User: How does a small protein grip a site that combines a β-strand's backbone hydrogen-bonding groups, greasy side chains and a rim of charges? The target is the molybdenum cofactor biosynthesis protein MoaE from unclassified Candidatus Altiarchaeales, possibly just one domain of it.

Target sequence: MNYIKIKNLGSIDVNELYRKVKEENADKIGCVVSFCGIVRENTRGRITKELHWGMDEDAEDKLRQIAGDESKRDGILNILIYHNIDDLKAQEEVVYILVAAEHRKEGFEALMNIIDRIKDEVHIDMIEKN

Starting minibinder: DAVDSAVAAVLRLFRAFLRANGPDSKPPEFEVGKDDDDWVRVTFSFDDNDKIDGTVTVYFRLDDDDDDDDDDD

Reply: It has to replace the water around polar groups with suitable partners while covering the nonpolar surface. All structures and binding effects here are computed, and none is measured.

The starting binder runs its third strand alongside the target, making backbone hydrogen bonds from target Gly30 to Ile38, while its helix rests against target Phe108 and Met112. Every swap is in the binder, and each mutant is compared with the baseline, the best design so far.

User: What happens with Leu13→Glu and Trp39→Glu?

Reply: The pair is predicted to diminish binding. Binder Glu13 still touches target Phe108 but sits near the like charge of target Glu109. Binder Glu39 hydrogen-bonds to target Tyr18, giving up the tryptophan's contact with target Lys22, Ile29, Gly30 and Cys31. Both swaps replace nonpolar surface with charge, so either could be responsible.

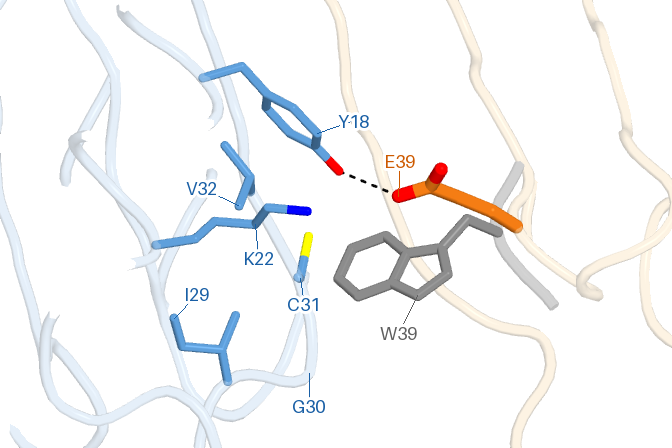
Trp39→Glu near target Tyr18 and Ile29 to Cys31, with the old side chain gray, the new one orange and target residues blue. Here and below, any dashes link polar atoms that lie close in one sampled model; a bond that most other predictions lack is treated as absent in the text.

User: And Phe17→Trp, Gly54→Tyr, Val56→Asn and Arg61→Asn?

Reply: This mutant is far inferior by the score. No reliable bound arrangement emerges, so the new contacts are unknown. Binder Gly54 and Val56 lie close to target Phe35 in the baseline, and a bulky ring or polar amide might disrupt the strand pairing there. The other swaps could also contribute.

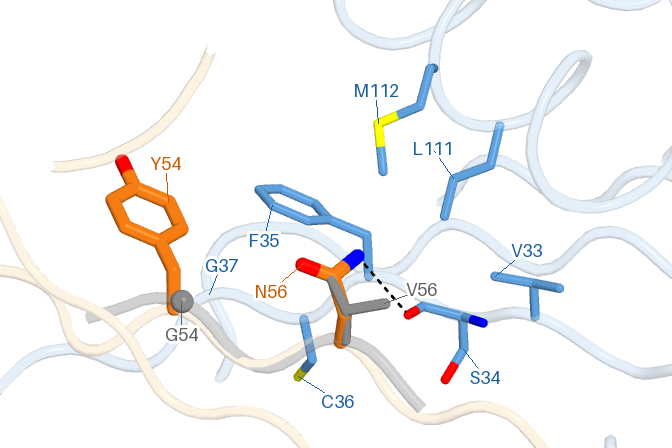
Val56→Asn and Gly54→Tyr, with target Val33 to Gly37, Leu111 and Met112.

User: What about Arg41→Tyr, Asp47→Glu, Asp50→Tyr and Tyr59→Phe?

Reply: They are predicted to be neutral together. Binder Phe59 keeps its backbone bond to target Val32 and loses the hydrogen bond to target Lys22, but touches target Tyr18, which binder position 41 leaves. Binder Glu47 lacks the old salt bridge to target Arg40, and binder Tyr50 trades target Thr43 for Met126. Gains and losses may cancel.

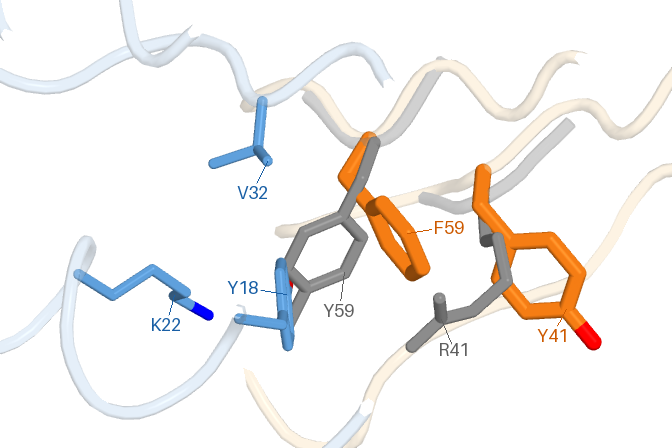
Tyr59→Phe and Arg41→Tyr, with target Tyr18, Lys22 and Val32.

User: Suppose Tyr59→Phe comes with Arg41→His and Thr55→Met instead?

Reply: The score is again about level. Binder Phe59 replaces position 41 against target Tyr18 as before, and binder Met55 preserves the backbone bond to target Cys36. Such bonds use main-chain atoms, which may explain why a different side chain is tolerated.

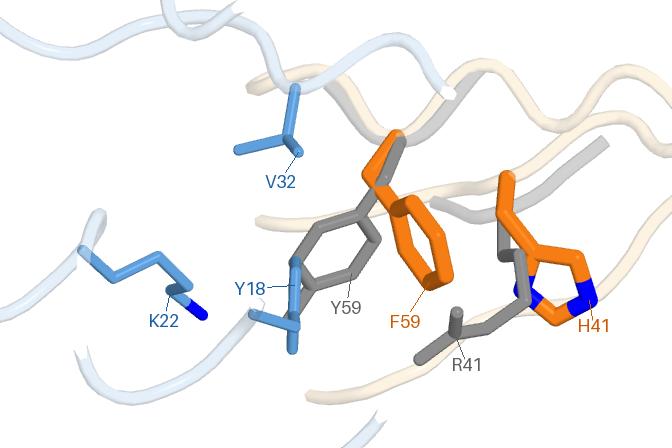
Tyr59→Phe and Arg41→His beside target Tyr18, Lys22 and Val32.

User: How do Phe46→Met, Lys51→Arg, Thr57→Arg and Asp68→Tyr fare?

Reply: Predicted binding hardly changes. Binder Arg51 retains the salt bridge to target Glu128 but approaches the positive target Arg46. Binder Met46 reaches target Met112 as well as Phe35, while binder Phe14 and Phe17 lose their contacts with the target helix. Binder Arg57 keeps its backbone pairing, and Tyr68 finds no lasting partner.

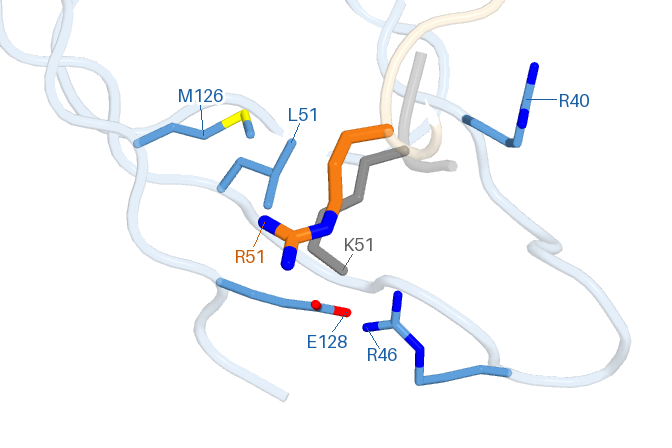
Lys51→Arg among target Arg40, Arg46, Leu51, Met126 and Glu128.

User: What do Asp50→Glu, Tyr59→Glu and Phe60→Thr do?

Reply: The modelled interaction gets stronger, and this becomes the baseline. Binder Glu59 makes a salt bridge with target Lys22, where tyrosine offered a hydrogen bond. Binder Thr60 gives up contact with target Cys31 but hydrogen-bonds to target Arg104, against which binder Ala9 and Leu13 now settle. Binder Glu50 keeps the aspartate's bonds. Better pairing with the positive rim is a plausible cause, though no swap is isolated.

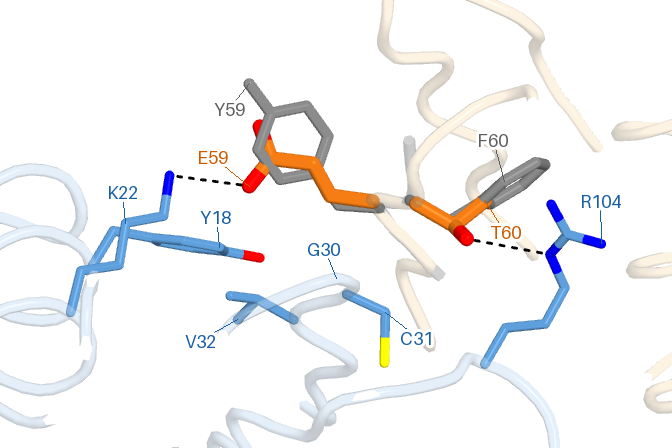
Tyr59→Glu and Phe60→Thr, with target Lys22, Cys31, Val32 and Arg104.

User: Where do Ala6→Glu, Val56→Leu and Thr57→Leu lead?

Reply: That mutant comes out behind in the prediction. It does add contacts: binder Glu6 forms a salt bridge with target Arg104, binder Leu56 reaches target Phe108, and binder Leu57 meets target Tyr18. But binder Thr60 and Arg61 lose hydrogen bonds to target Arg104. Perhaps the new glutamate draws that arginine away, or the larger side chains shift the strand.

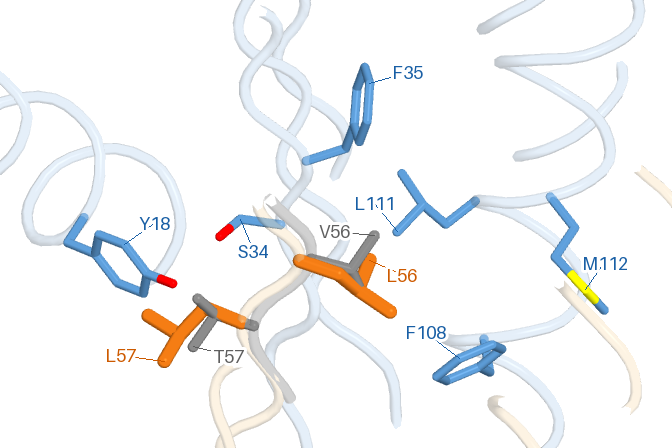
Val56→Leu and Thr57→Leu near target Tyr18, Phe35 and Phe108.

User: What is the result of Ala16→Arg and Asp53→Ser?

Reply: They are predicted to boost binding, and both carry forward. The contacts don't explain why. Binder Arg16 goes from an uninvolved alanine to a positive charge near target Lys105, and binder Ser53 loses the salt bridge to target Arg40, keeping only the backbone bond to target Ile38.

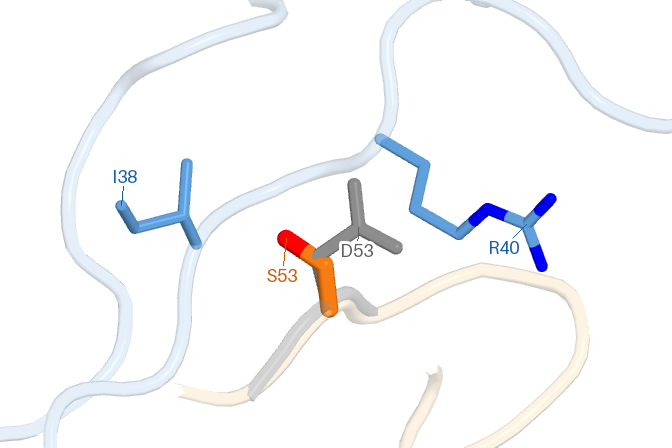
Asp53→Ser beside target Ile38 and Arg40.

User: How about Ile52→Leu with Asp66→Ser?

Reply: The prediction is essentially a tie, so the baseline stays. Binder Leu52 touches target Val94 in place of Gly37, Ile38, Trp53 and Met126. Binder Ser66 stays against target His103 and removes a negative charge near target Glu106. That relief may be offset by binder Glu50 losing bonds to target Arg40 and Arg44.

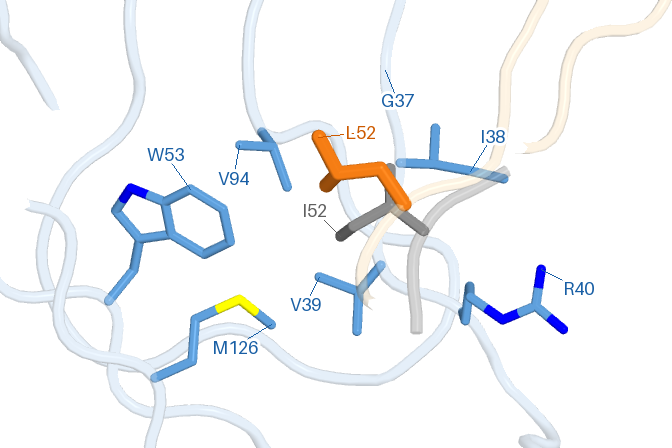
Ile52→Leu among target Gly37, Ile38, Trp53, Val94 and Met126.

User: And Asn21→Tyr, Asp48→Leu, Thr55→Val and Asp66→Ser together?

Reply: This set is superior by the score and becomes the baseline. Where asparagine only grazed target Asp116, binder Tyr21 lies across target Met112, Ile115 and Asp116, hydrogen-bonding to Asp116 and the Met112 backbone. Tyrosine suits such a mixed surface, having a ring for the nonpolar part and a hydroxyl for the polar part.

Binder Leu48 exchanges a salt bridge with target Lys119 for contact with target Phe35, which binder Phe17 also reaches. Binder Val55 and Ser66 keep their predecessors' contacts. Fuller coverage of the nonpolar patch probably helps.

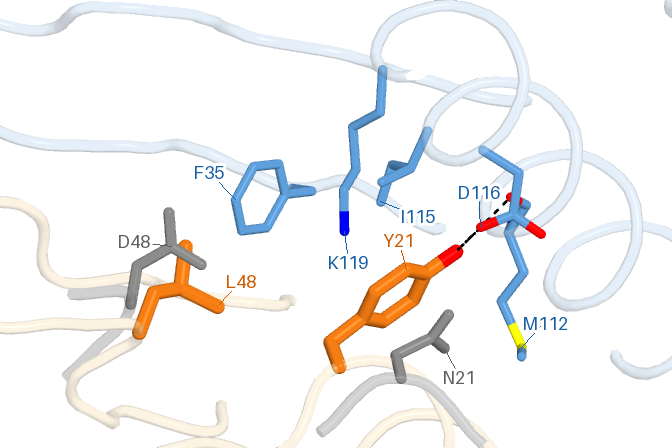
Asn21→Tyr and Asp48→Leu with target Phe35, Met112, Ile115, Asp116 and Lys119, the old binder laid onto the new pose.

User: What comes of Lys51→Tyr, Ile52→Leu and Thr57→Met?

Reply: They are predicted to be beneficial, and the baseline takes them on. Binder Tyr51 loses the salt bridge to target Glu128 but spreads over target Thr43, Leu51, Met126 and Glu128, keeping its backbone bond to target Arg40. Binder Leu52 sits against target Val39 and Trp53, while binder Met57 lets go of target Tyr18. Since Ile52→Leu was in a neutral mutant earlier, the broad tyrosine ring is a reasonable, unproven explanation.

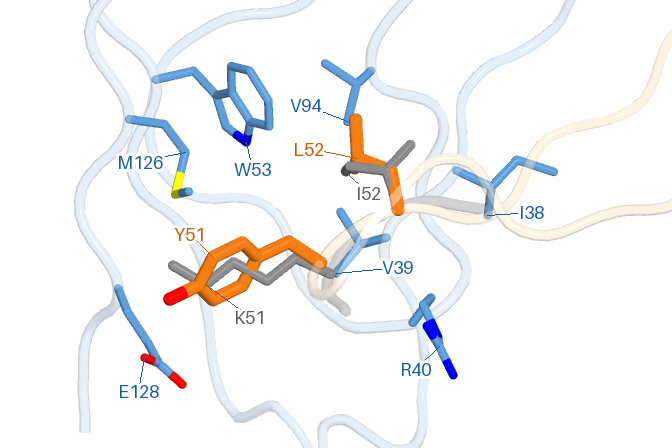
Lys51→Tyr and Ile52→Leu, with target Val39, Arg40, Trp53, Met126 and Glu128.

User: Do Ala20→Ser and Leu62→Ile change anything?

Reply: Very little, by the score. Binder position 20 only skims target Met112 with either side chain, and binder Ile62 just brushes target Arg104, which binder Ala9 no longer touches. These modest changes seem too peripheral to matter.

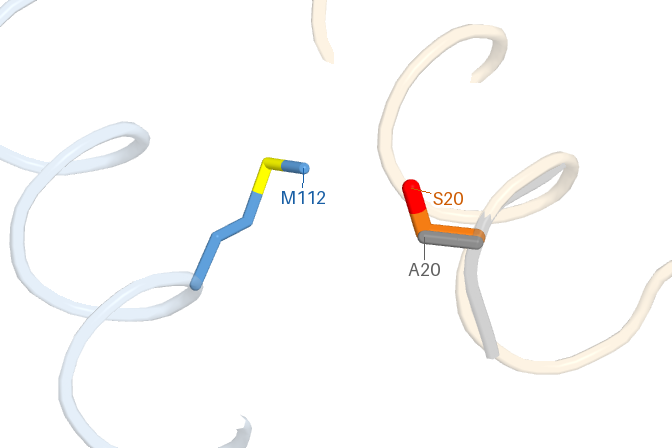
Ala20→Ser next to target Met112.

User: What about Tyr21→Leu, Trp39→Gln, Glu50→Pro and Ser53→Asp?

Reply: The modelled interaction gets weaker. Binder Leu21 retains only target Ile115 and cannot make the tyrosine's hydrogen bonds. Binder Gln39 loses hold of target Ile29 to Cys31, and binder Pro50 drops the links to target Thr43 and Arg44. Binder Asp53 restores the salt bridge to target Arg40, apparently without making up the difference.

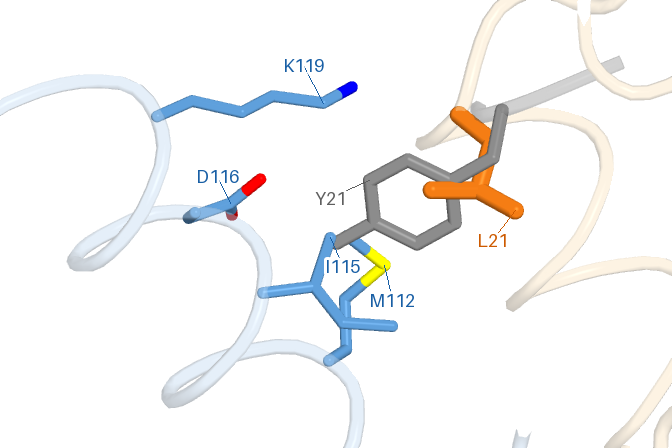
Tyr21→Leu facing target Met112, Ile115, Asp116 and Lys119.

User: And if Glu50→Pro and Ser53→Asp come with Thr43→Val and Asp67→Gly?

Reply: That combination is predicted to be neutral. Binder Pro50 and Asp53 make much the same trade, binder Gly67 gives up a salt bridge to target Arg104, and binder position 43 stays clear of the target. This suggests that the previous mutant suffered mainly from losing binder Tyr21, Trp39 or both.

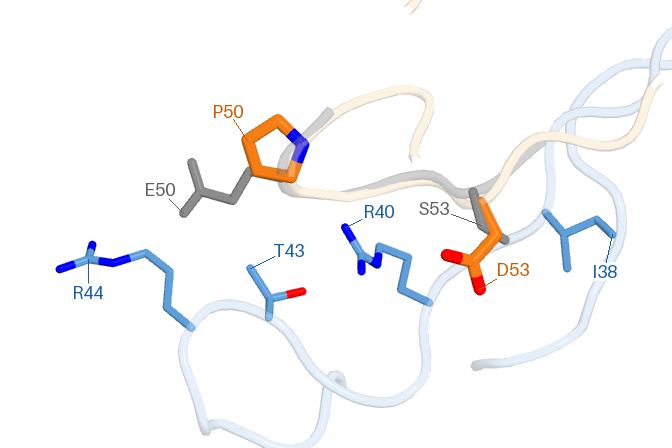
Ser53→Asp and Glu50→Pro, with target Ile38, Arg40, Thr43 and Arg44.

User: How do Ser45→Arg and Met57→Thr compare?

Reply: They come out about even in the prediction. Neither residue at binder position 45 engages the target steadily, and binder Thr57 makes the same backbone bond to target Ser34 as methionine. So Met57 probably contributed little to the earlier gain, which strengthens the case for binder Tyr51.

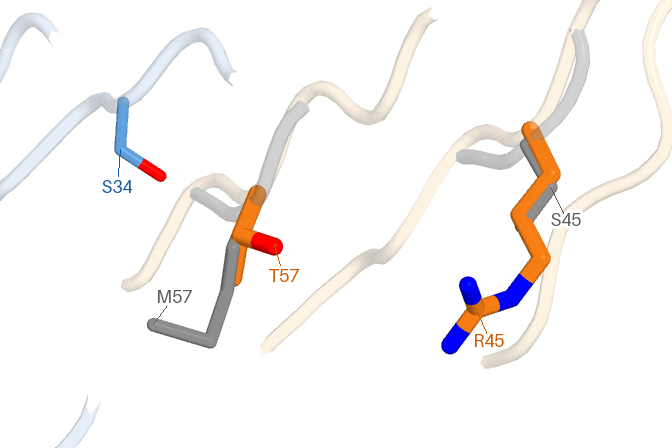
Met57→Thr and Ser45→Arg, with target Ser34.

User: What happens with Trp39→Leu, Phe46→Leu and Thr60→Asp?

Reply: These are predicted to be deleterious. Binder Leu39 fails to hold target Ile29 to Cys31, and binder Leu46 loses target Phe35, suggesting that leucine lacks the rings' reach. Binder Asp60 gains a salt bridge to target Arg104 but loses threonine's contacts with target Gly30 and Cys31. The cost can't be assigned to one swap.

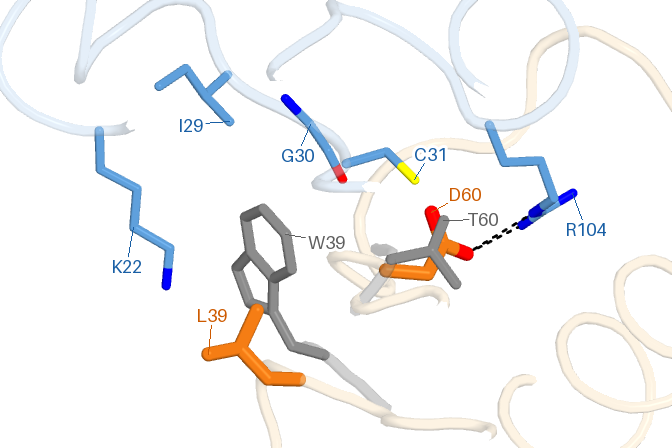
Thr60→Asp and Trp39→Leu, with target Ile29, Gly30, Cys31 and Arg104.

User: And Tyr21→Leu with Met57→Thr?

Reply: The mutant is inferior by the score. Binder Leu21 only grazes target Ile115 and Lys119, without the hydrogen bonds to target Met112 and Asp116. Binder Thr57 keeps its backbone pairing and bonds to target Tyr18, which binder Glu59 releases. As Met57→Thr was in a neutral mutant before, losing the tyrosine is the likely cause.

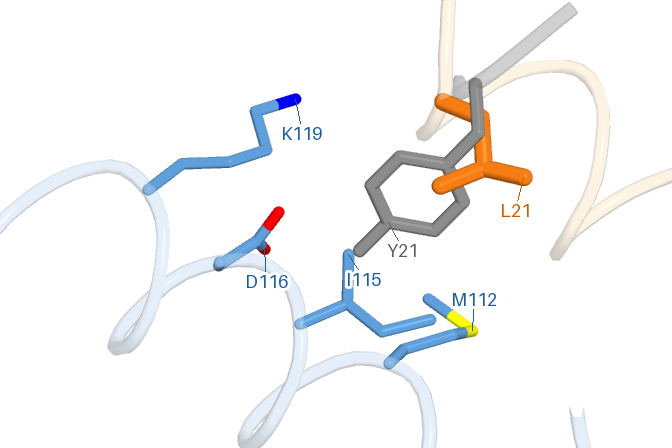
Tyr21→Leu beside target Met112, Ile115, Asp116 and Lys119.

User: Which design is best overall?

Reply: The baseline formed by adding Lys51→Tyr, Ile52→Leu and Thr57→Met. It is far superior to the start by the score, and its interface is predicted with confidence.

Final sequence: DAVDSAVAAVLRLFRRFLRAYGPDSKPPEFEVGKDDDDWVRVTFSFDLNEYLSGVVMVETRLDDDSDDDDDDD

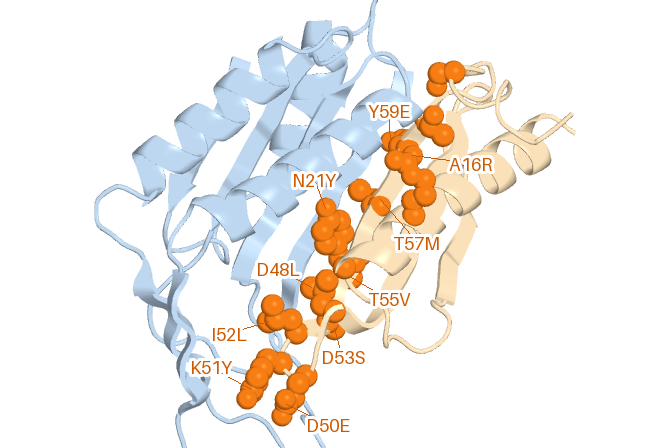
The whole final complex, target pale blue and binder pale orange, with orange spheres marking side chains that differ from the start.

User: So what does this target want from a binder?

Reply: The predictions favor a strand whose backbone pairs with target Gly30 through Arg40, flanked by nonpolar contacts. Binder Leu13, Phe14, Phe17, Phe46, Leu48, Val56 and Val58 cover the surface around target Phe35 and Phe108. Binder positions 55 and 57 contribute mostly backbone and accept several side chains.

Large aromatics appear to suit the edges. The best supported is binder Tyr21, with its ring and hydroxyl against target Met112, Ile115 and Asp116. Binder Tyr51 near target Met126 and Trp39 over target Ile29 to Cys31 also look valuable, and every mutant lacking that tryptophan falls behind, though always with other swaps. At the positive rim, the favored design has binder Glu59 for target Lys22 and a small hydrogen-bonding Thr60 for target Arg104.

The predictions caution against shrinking those aromatics, putting charge at binder position 13, or placing bulkier or polar residues at binder positions 54 and 56, though these lessons come from combined swaps. Adding a salt bridge is no guarantee of stronger predicted binding, as several improved mutants give one up.